An arginine on a loop of the target, a thioesterase domain-containing protein from Actinomycetota, lay against the framework of the starting nanobody, held by two aromatic rings and a salt bridge. Every structure and outcome here was computed, and none was measured.

Target sequence: MVESSTVDFGFSTEVKVRFAETDAQGIAHHAVYLVWFEVARIEYLARFRGGYPALQAEGIEALTLDANVSFRAPARFDDRLVISARCGDVRGARFRFDYRVERNGELIAEGWTGHACADASTLKPTRVPVWLVEAISEVEG

Starting nanobody, numbered sequentially rather than by an antibody scheme: QVQLQESGGGLVQPGGSLRLSCAASGSVSGIISMGWYRQPPGKQREWVATIYRKGKIDYADSVKGRFAISRDNAKNTVYLQMNDLKPEDTAVYYCNALLRRGDSWGQGTQVTVSS

Folding the sequences together gives this model.
Amino acid sequence: MVESSTVDFGFSTEVKVRFAETDAQGIAHHAVYLVWFEVARIEYLARFRGGYPALQAEGIEALTLDANVSFRAPARFDDRLVISARCGDVRGARFRFDYRVERNGELIAEGWTGHACADASTLKPTRVPVWLVEAISEVEG
Amino acid sequence: QVQLQESGGGLVQPGGSLRLSCAASGSVSGIISMGWYRQPPGKQREWVATIYRKGKIDYADSVKGRFAISRDNAKNTVYLQMNDLKPEDTAVYYCNALLRRGDSWGQGTQVTVSS
């Protein structure tokens, strides 16, 4: 299990837990956290030329290679959750997102996803574009 | 918070020119970049141009050589000079300001290129 410190995340977005996302116990299904991470990642990147569409316009696909979720407390229907995201470890073709999911300041879940840029036609690794590396560096400091 | 006010949209004939303005107010010292996006009728919003705080400028391929983005730091205003306009440039144009904790958008200004 990966423990995350109380590091200040500069970016966040909000989701509301939908009825369809809960199980018979009224608790958000564990797989839904990956969807919430994706929402936050897409919105994080959308700030940079529109995000994934800008990469696709350059012939680049961003592939998810792995993911981790650590569950700390249950989320229930109609909860308002704050999903915080940050991007780091940009090295060549690779980059990583870290996430925290909170309800009213309470940690609900945390985790990370690992990604690689690939040439869309060959699926071979390609470098994260300089404009994106620079944009991430500016917001992450 | 940053507030953005666009102006300068309108109706113009093909081959004509327009200049859009976007004035920023509020906590402007935190702005990392400013830019323009557009949403053509029935299509998704697409990136047009960005000017970064340090002065670097980038354009979408579809507008290179026809559009020019510039900035007046004293007025906290970014401009988009649009020349040689074509019918496919018809869209609602949005100003965007990127900040560390998110971004801000204007309400948009309509540009229509029609005979």

That arginine was target R49, and it met binder Y37, W47 and D58. The binder's CDR2 lysines paired with target E134 and E138, while CDR3 ran past target G10, R47, F48 and V139.

The first step changed R to Y at position 101, where the CDR3 arginine had rested against target G10. The predicted effect was much weaker binding. The variant could not be placed reliably, so its contacts offered no explanation.

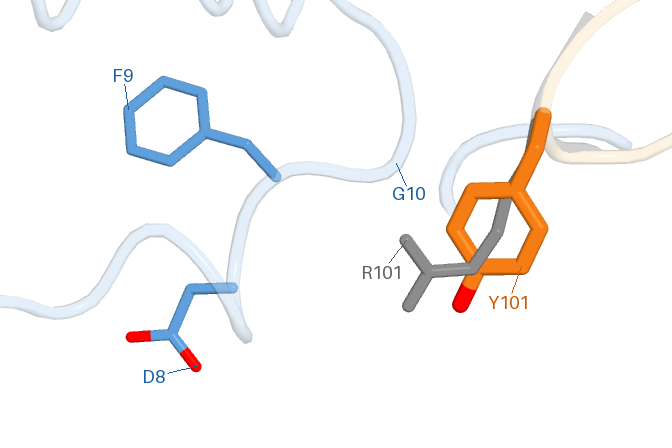
R to Y at position 101 near target D8, F9 and G10, with the old side chain gray, the new one orange and target residues blue. Throughout, dashed lines are the polar contacts of just the one model drawn; the description keeps to bonds found in a majority of the models.

Next came D to Q at position 103, a CDR3 aspartate that only grazed target R47. With this mutation, modelled binding strengthened greatly, and the variant became the running best. Q103 packed against R47, and hydrogen bonds appeared from the binder's L99 backbone to target R47 and from binder R101 to the target's G10 backbone. The longer side chain may have helped seat the whole loop.

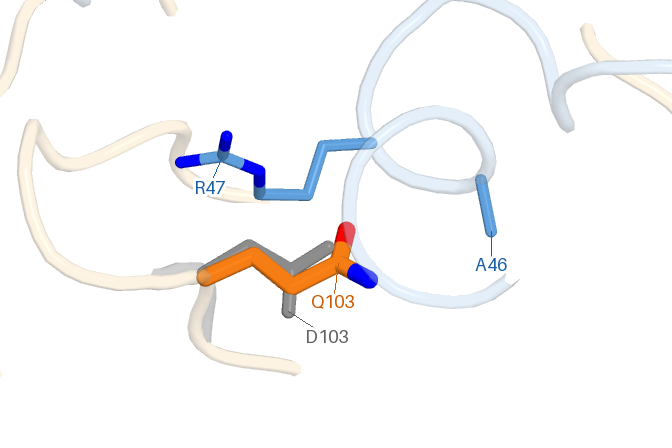
D to Q at position 103, with target A46 and R47.

G to L at position 102 replaced a CDR3 glycine that brushed target F11 and R47. The result was likely a poorer binder than the running best. Leucine found no lasting contact and both new hydrogen bonds disappeared, suggesting a shifted loop.

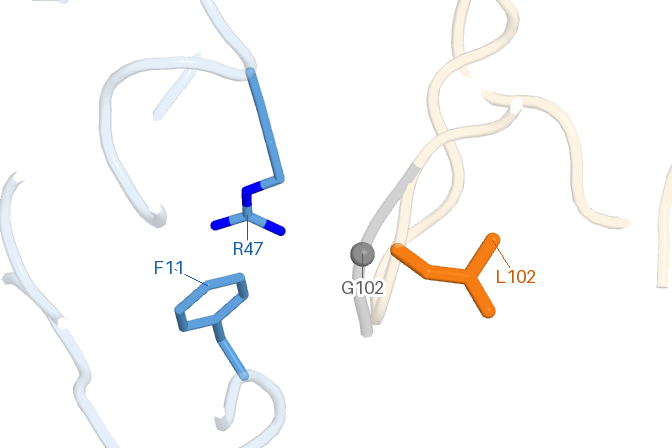
G to L at position 102, with target F11 and R47.

L to M at position 99 altered a CDR3 residue whose backbone bonded to target R47. It was expected to weaken binding. Methionine only skimmed target R47 and V139, and binder I32 lost its packing on V139, perhaps because the loop sat differently.

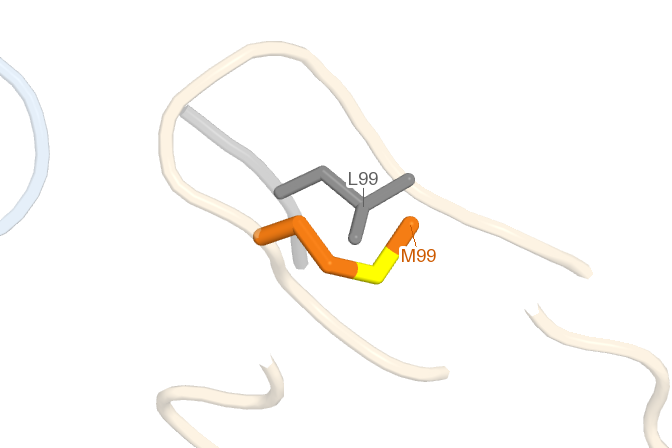
L to M at position 99, with no target residue close enough to draw.

G to V at position 102 returned to the glycine beside target F11 and R47. Its computed effect was to weaken binding sharply. Valine made no stable contact, and the two recently gained hydrogen bonds were lost, along with binder I32's contact with target V139. A branched residue probably restricted the backbone.

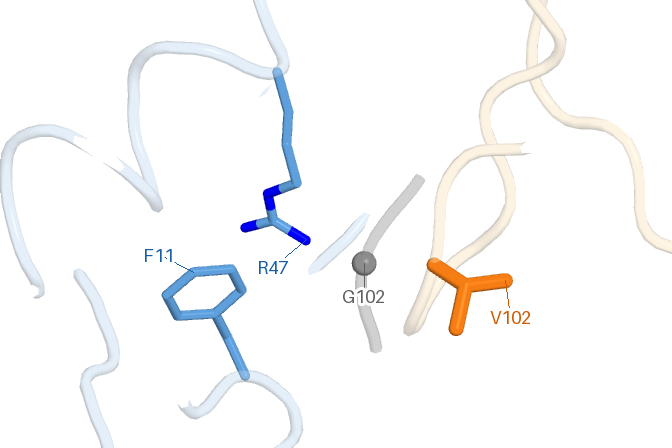
G to V at position 102, with target F11 and R47.

L to F at position 98 enlarged a CDR3 leucine nestled among target R47, F48 and V139. Once it was applied, predicted binding fell steeply. No reliable pose emerged, so crowding by the rigid ring was only a plausible guess.

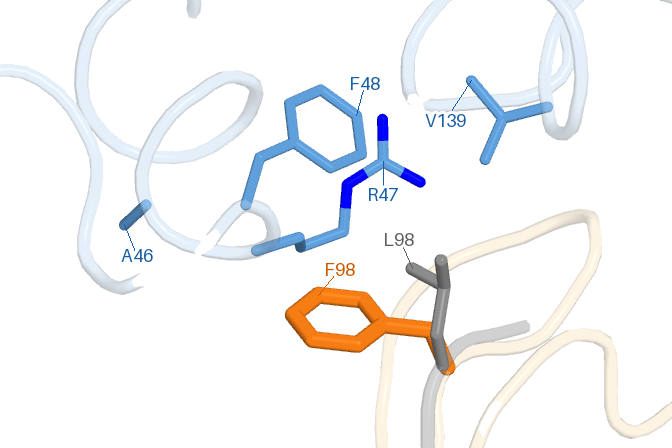
L to F at position 98, laid onto the earlier design's pose, with target A46, R47, F48 and V139.

R to H at position 101 replaced an arginine that by now both touched target G10 and bonded to its backbone. This was likely a better binder than the running best, and it was kept. Histidine preserved both contacts, suggesting that a shorter, less charged side chain could do the same work.

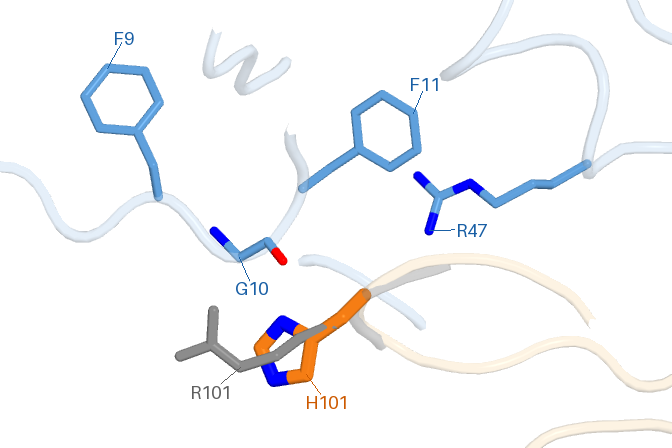
R to H at position 101, with target F9, G10, F11 and R47.

L to M at position 99 was then tried alongside H101, with the leucine's backbone still bonded to target R47. Binding was expected to weaken. This time the bond survived, leaving the loss unexplained by contacts.

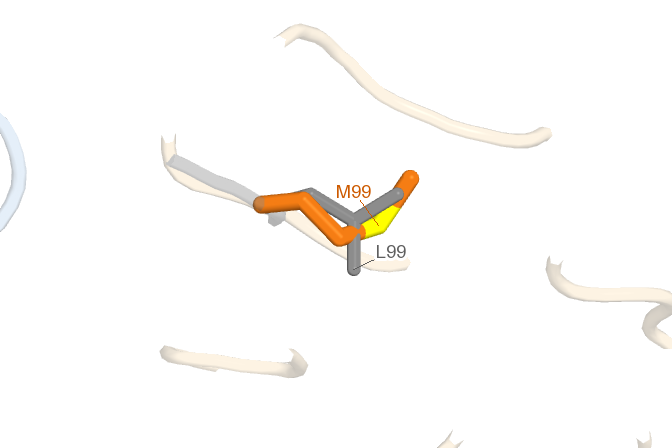
L to M at position 99, with no target residue near enough to show.

In CDR2, K to R at position 54 exchanged a lysine that formed a salt bridge with target E138. The mutation left predicted binding about as it was and was not kept. Arginine made only glancing contact with E138, so nearby positive charge may have sufficed.

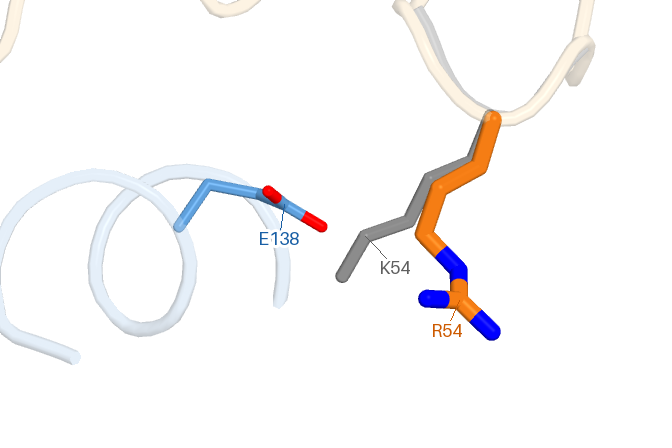
K to R at position 54, with target E138.

G to Q at position 102 put a polar side chain where glycine had lightly touched target F11 and R47. With it in place, modelled binding weakened greatly. Glutamine grazed R47, and binder R100 gained a bond to the target's E140 backbone, but binder L99 lost its bond to R47. Polarity apparently could not substitute for glycine's compactness or flexibility.

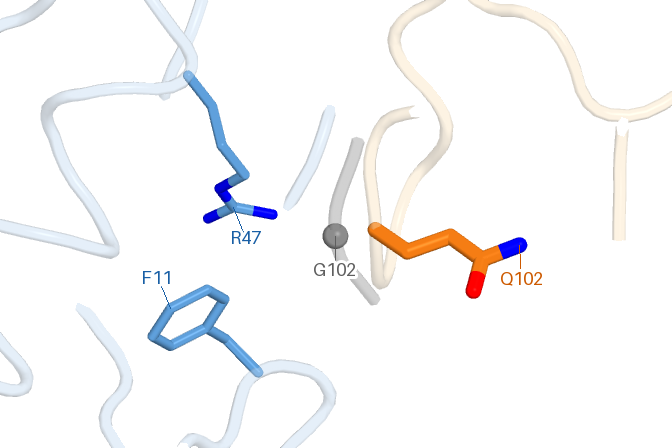
G to Q at position 102, with target F11 and R47.

R to F at position 100 removed a CDR3 arginine that lay against target V139, bonded to that residue's backbone, and used its own backbone to bond to target R47. The variant was likely a far poorer binder than the running best. It had no dependable pose, though a ring unable to donate hydrogen bonds was a plausible cause.

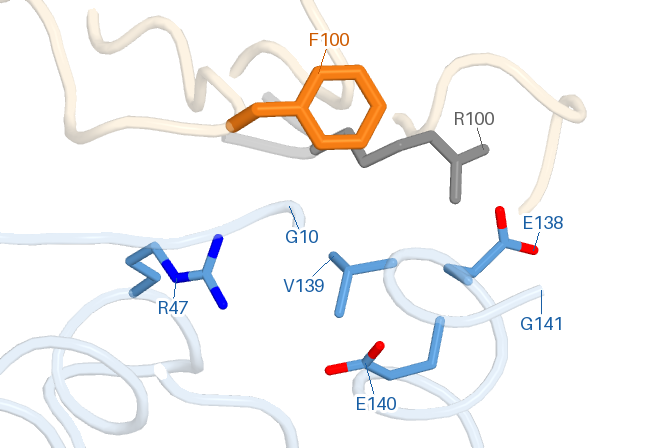
R to F at position 100, with target G10, R47 and E138 through G141.

D to E at position 58 lengthened the CDR2 acid paired with target R49. It was expected to improve binding and was carried forward. The salt bridge remained, although E58 also approached the like charge of target E134. Extra reach may have allowed a more comfortable pairing.

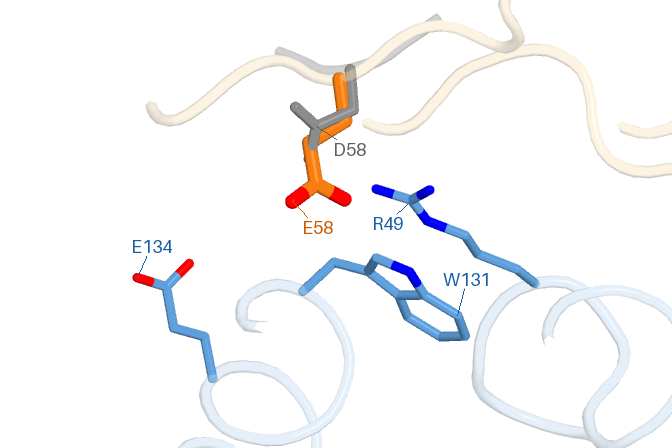
D to E at position 58, with target R49, W131 and E134.

In CDR1, I to V at position 32 trimmed a side chain resting on target E138 and V139. The predicted effect was a large loss of binding. Valine reached only E138, and binder K54 stopped packing against that glutamate. The missing methyl group had probably supplied the hydrophobic contact with V139.

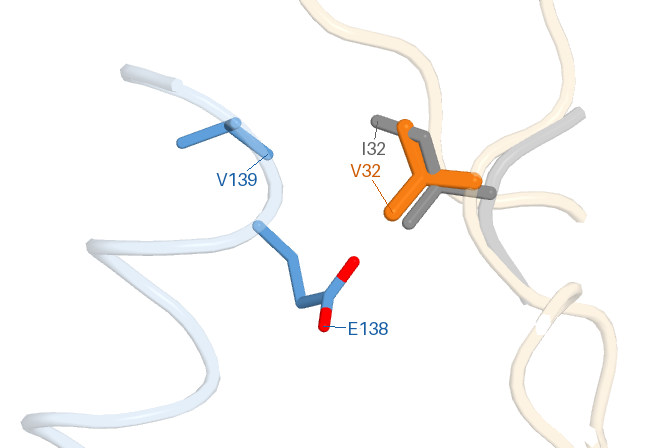
I to V at position 32, with target E138 and V139.

G to L at position 102 was repeated on the newer running best, where glycine still brushed target F11 and R47. When it was applied, computed binding dropped sharply. Leucine again lacked a steady partner, binder Y37 lost its bond to the target's R49 backbone, and binder Y52 and K54 no longer packed against target E138. The disturbance seemed to spread beyond CDR3.

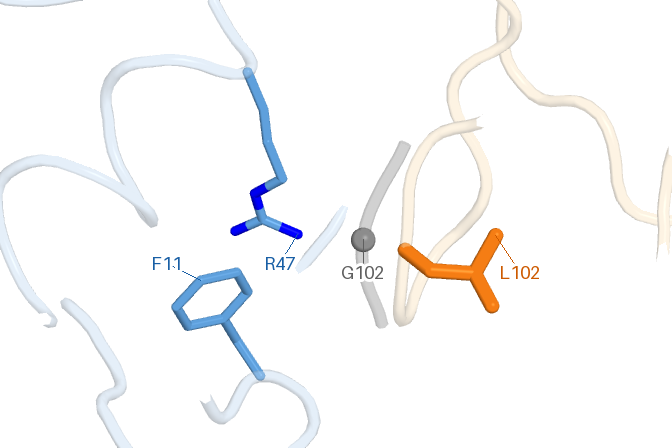
G to L at position 102, beside target F11 and R47.

H to S at position 101 shrank a histidine that by then only skimmed target G10, F11 and R47. This was likely a better binder, and it became the running best. Serine lightly touched the same residues plus target S12. Such faint contacts explained little, but less bulk may have let the loop settle.

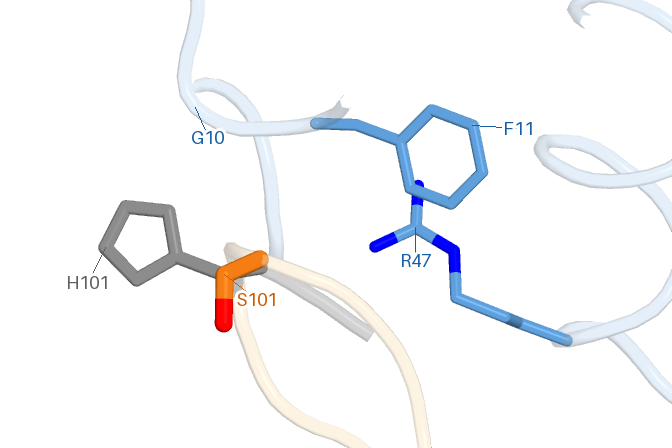
H to S at position 101, with target G10, F11 and R47.

G to S at position 102 added a small side chain to the glycine grazing target F11 and R47. It was expected to weaken binding. Serine brushed only R47, while binder R100 shifted its packing from target G10 to V139. Even this addition appeared to reshape the loop.

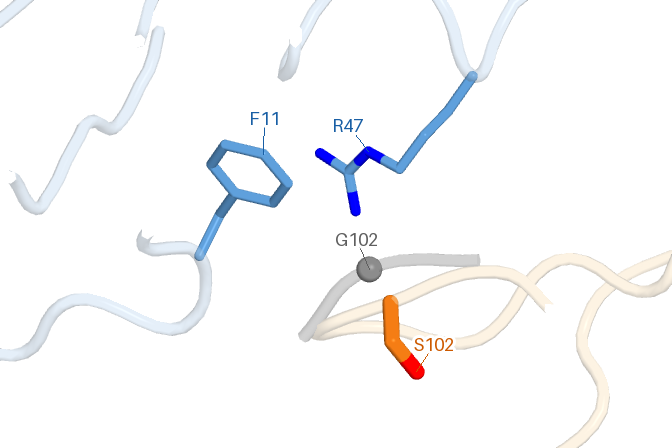
G to S at position 102, with target F11 and R47.

Q to N at position 103 shortened the glutamine lying against target R47. Its modelled effect was weaker binding, so glutamine stayed. Asparagine still packed against R47, and the contacts gave no clear reason, though the earlier aspartate had been similarly short.

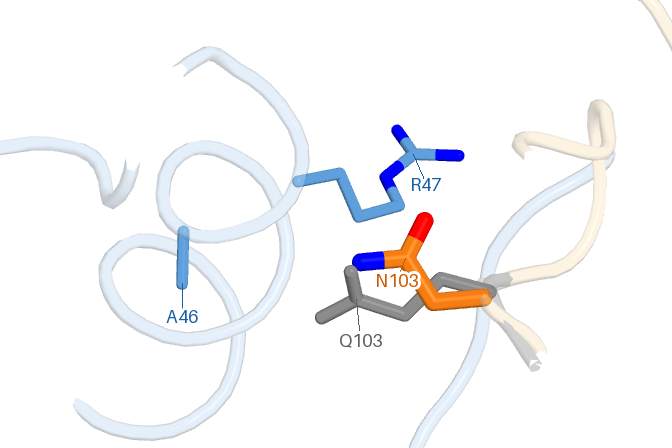
Q to N at position 103, with target A46 and R47.

The best design overall carried D to E at position 58, R to S at position 101 and D to Q at position 103, and was predicted to bind far better than the start.

Final sequence: QVQLQESGGGLVQPGGSLRLSCAASGSVSGIISMGWYRQPPGKQREWVATIYRKGKIEYADSVKGRFAISRDNAKNTVYLQMNDLKPEDTAVYYCNALLRSGQSWGQGTQVTVSS

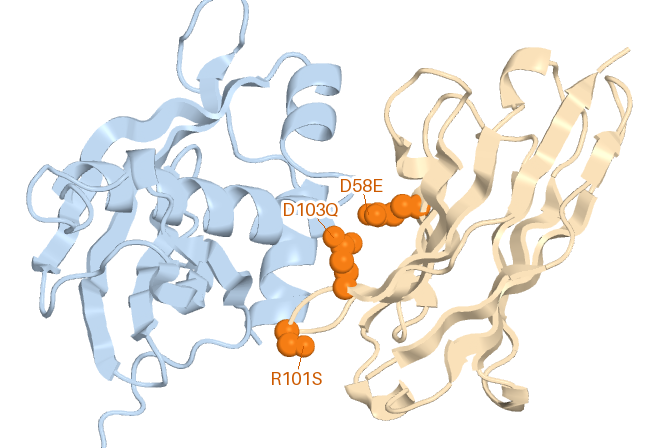
The final complex, with the target pale blue, the binder pale orange and side chains that differ from the start as orange spheres.

The predictions favored a binder that engaged both target arginines and the helix bearing E134, E138 and V139. Target R49 was held by binder Y37 and W47, neither of which was varied, and by an acid at position 58, preferably glutamate. Target R47 was met by binder L98, the long amide of Q103 and the backbones of L99 and R100. Along the helix, the models favored isoleucine at binder position 32 and arginine at 100, with K56 paired to target E134 and either lysine or arginine at 54 near E138.

Within CDR3, they preferred a small polar residue at 101 and glycine at 102, where every replacement fared worse even though glycine itself made little contact. They disfavored phenylalanine at 98 or 100, tyrosine at 101, methionine at 99, and shorter side chains at 32 or 103.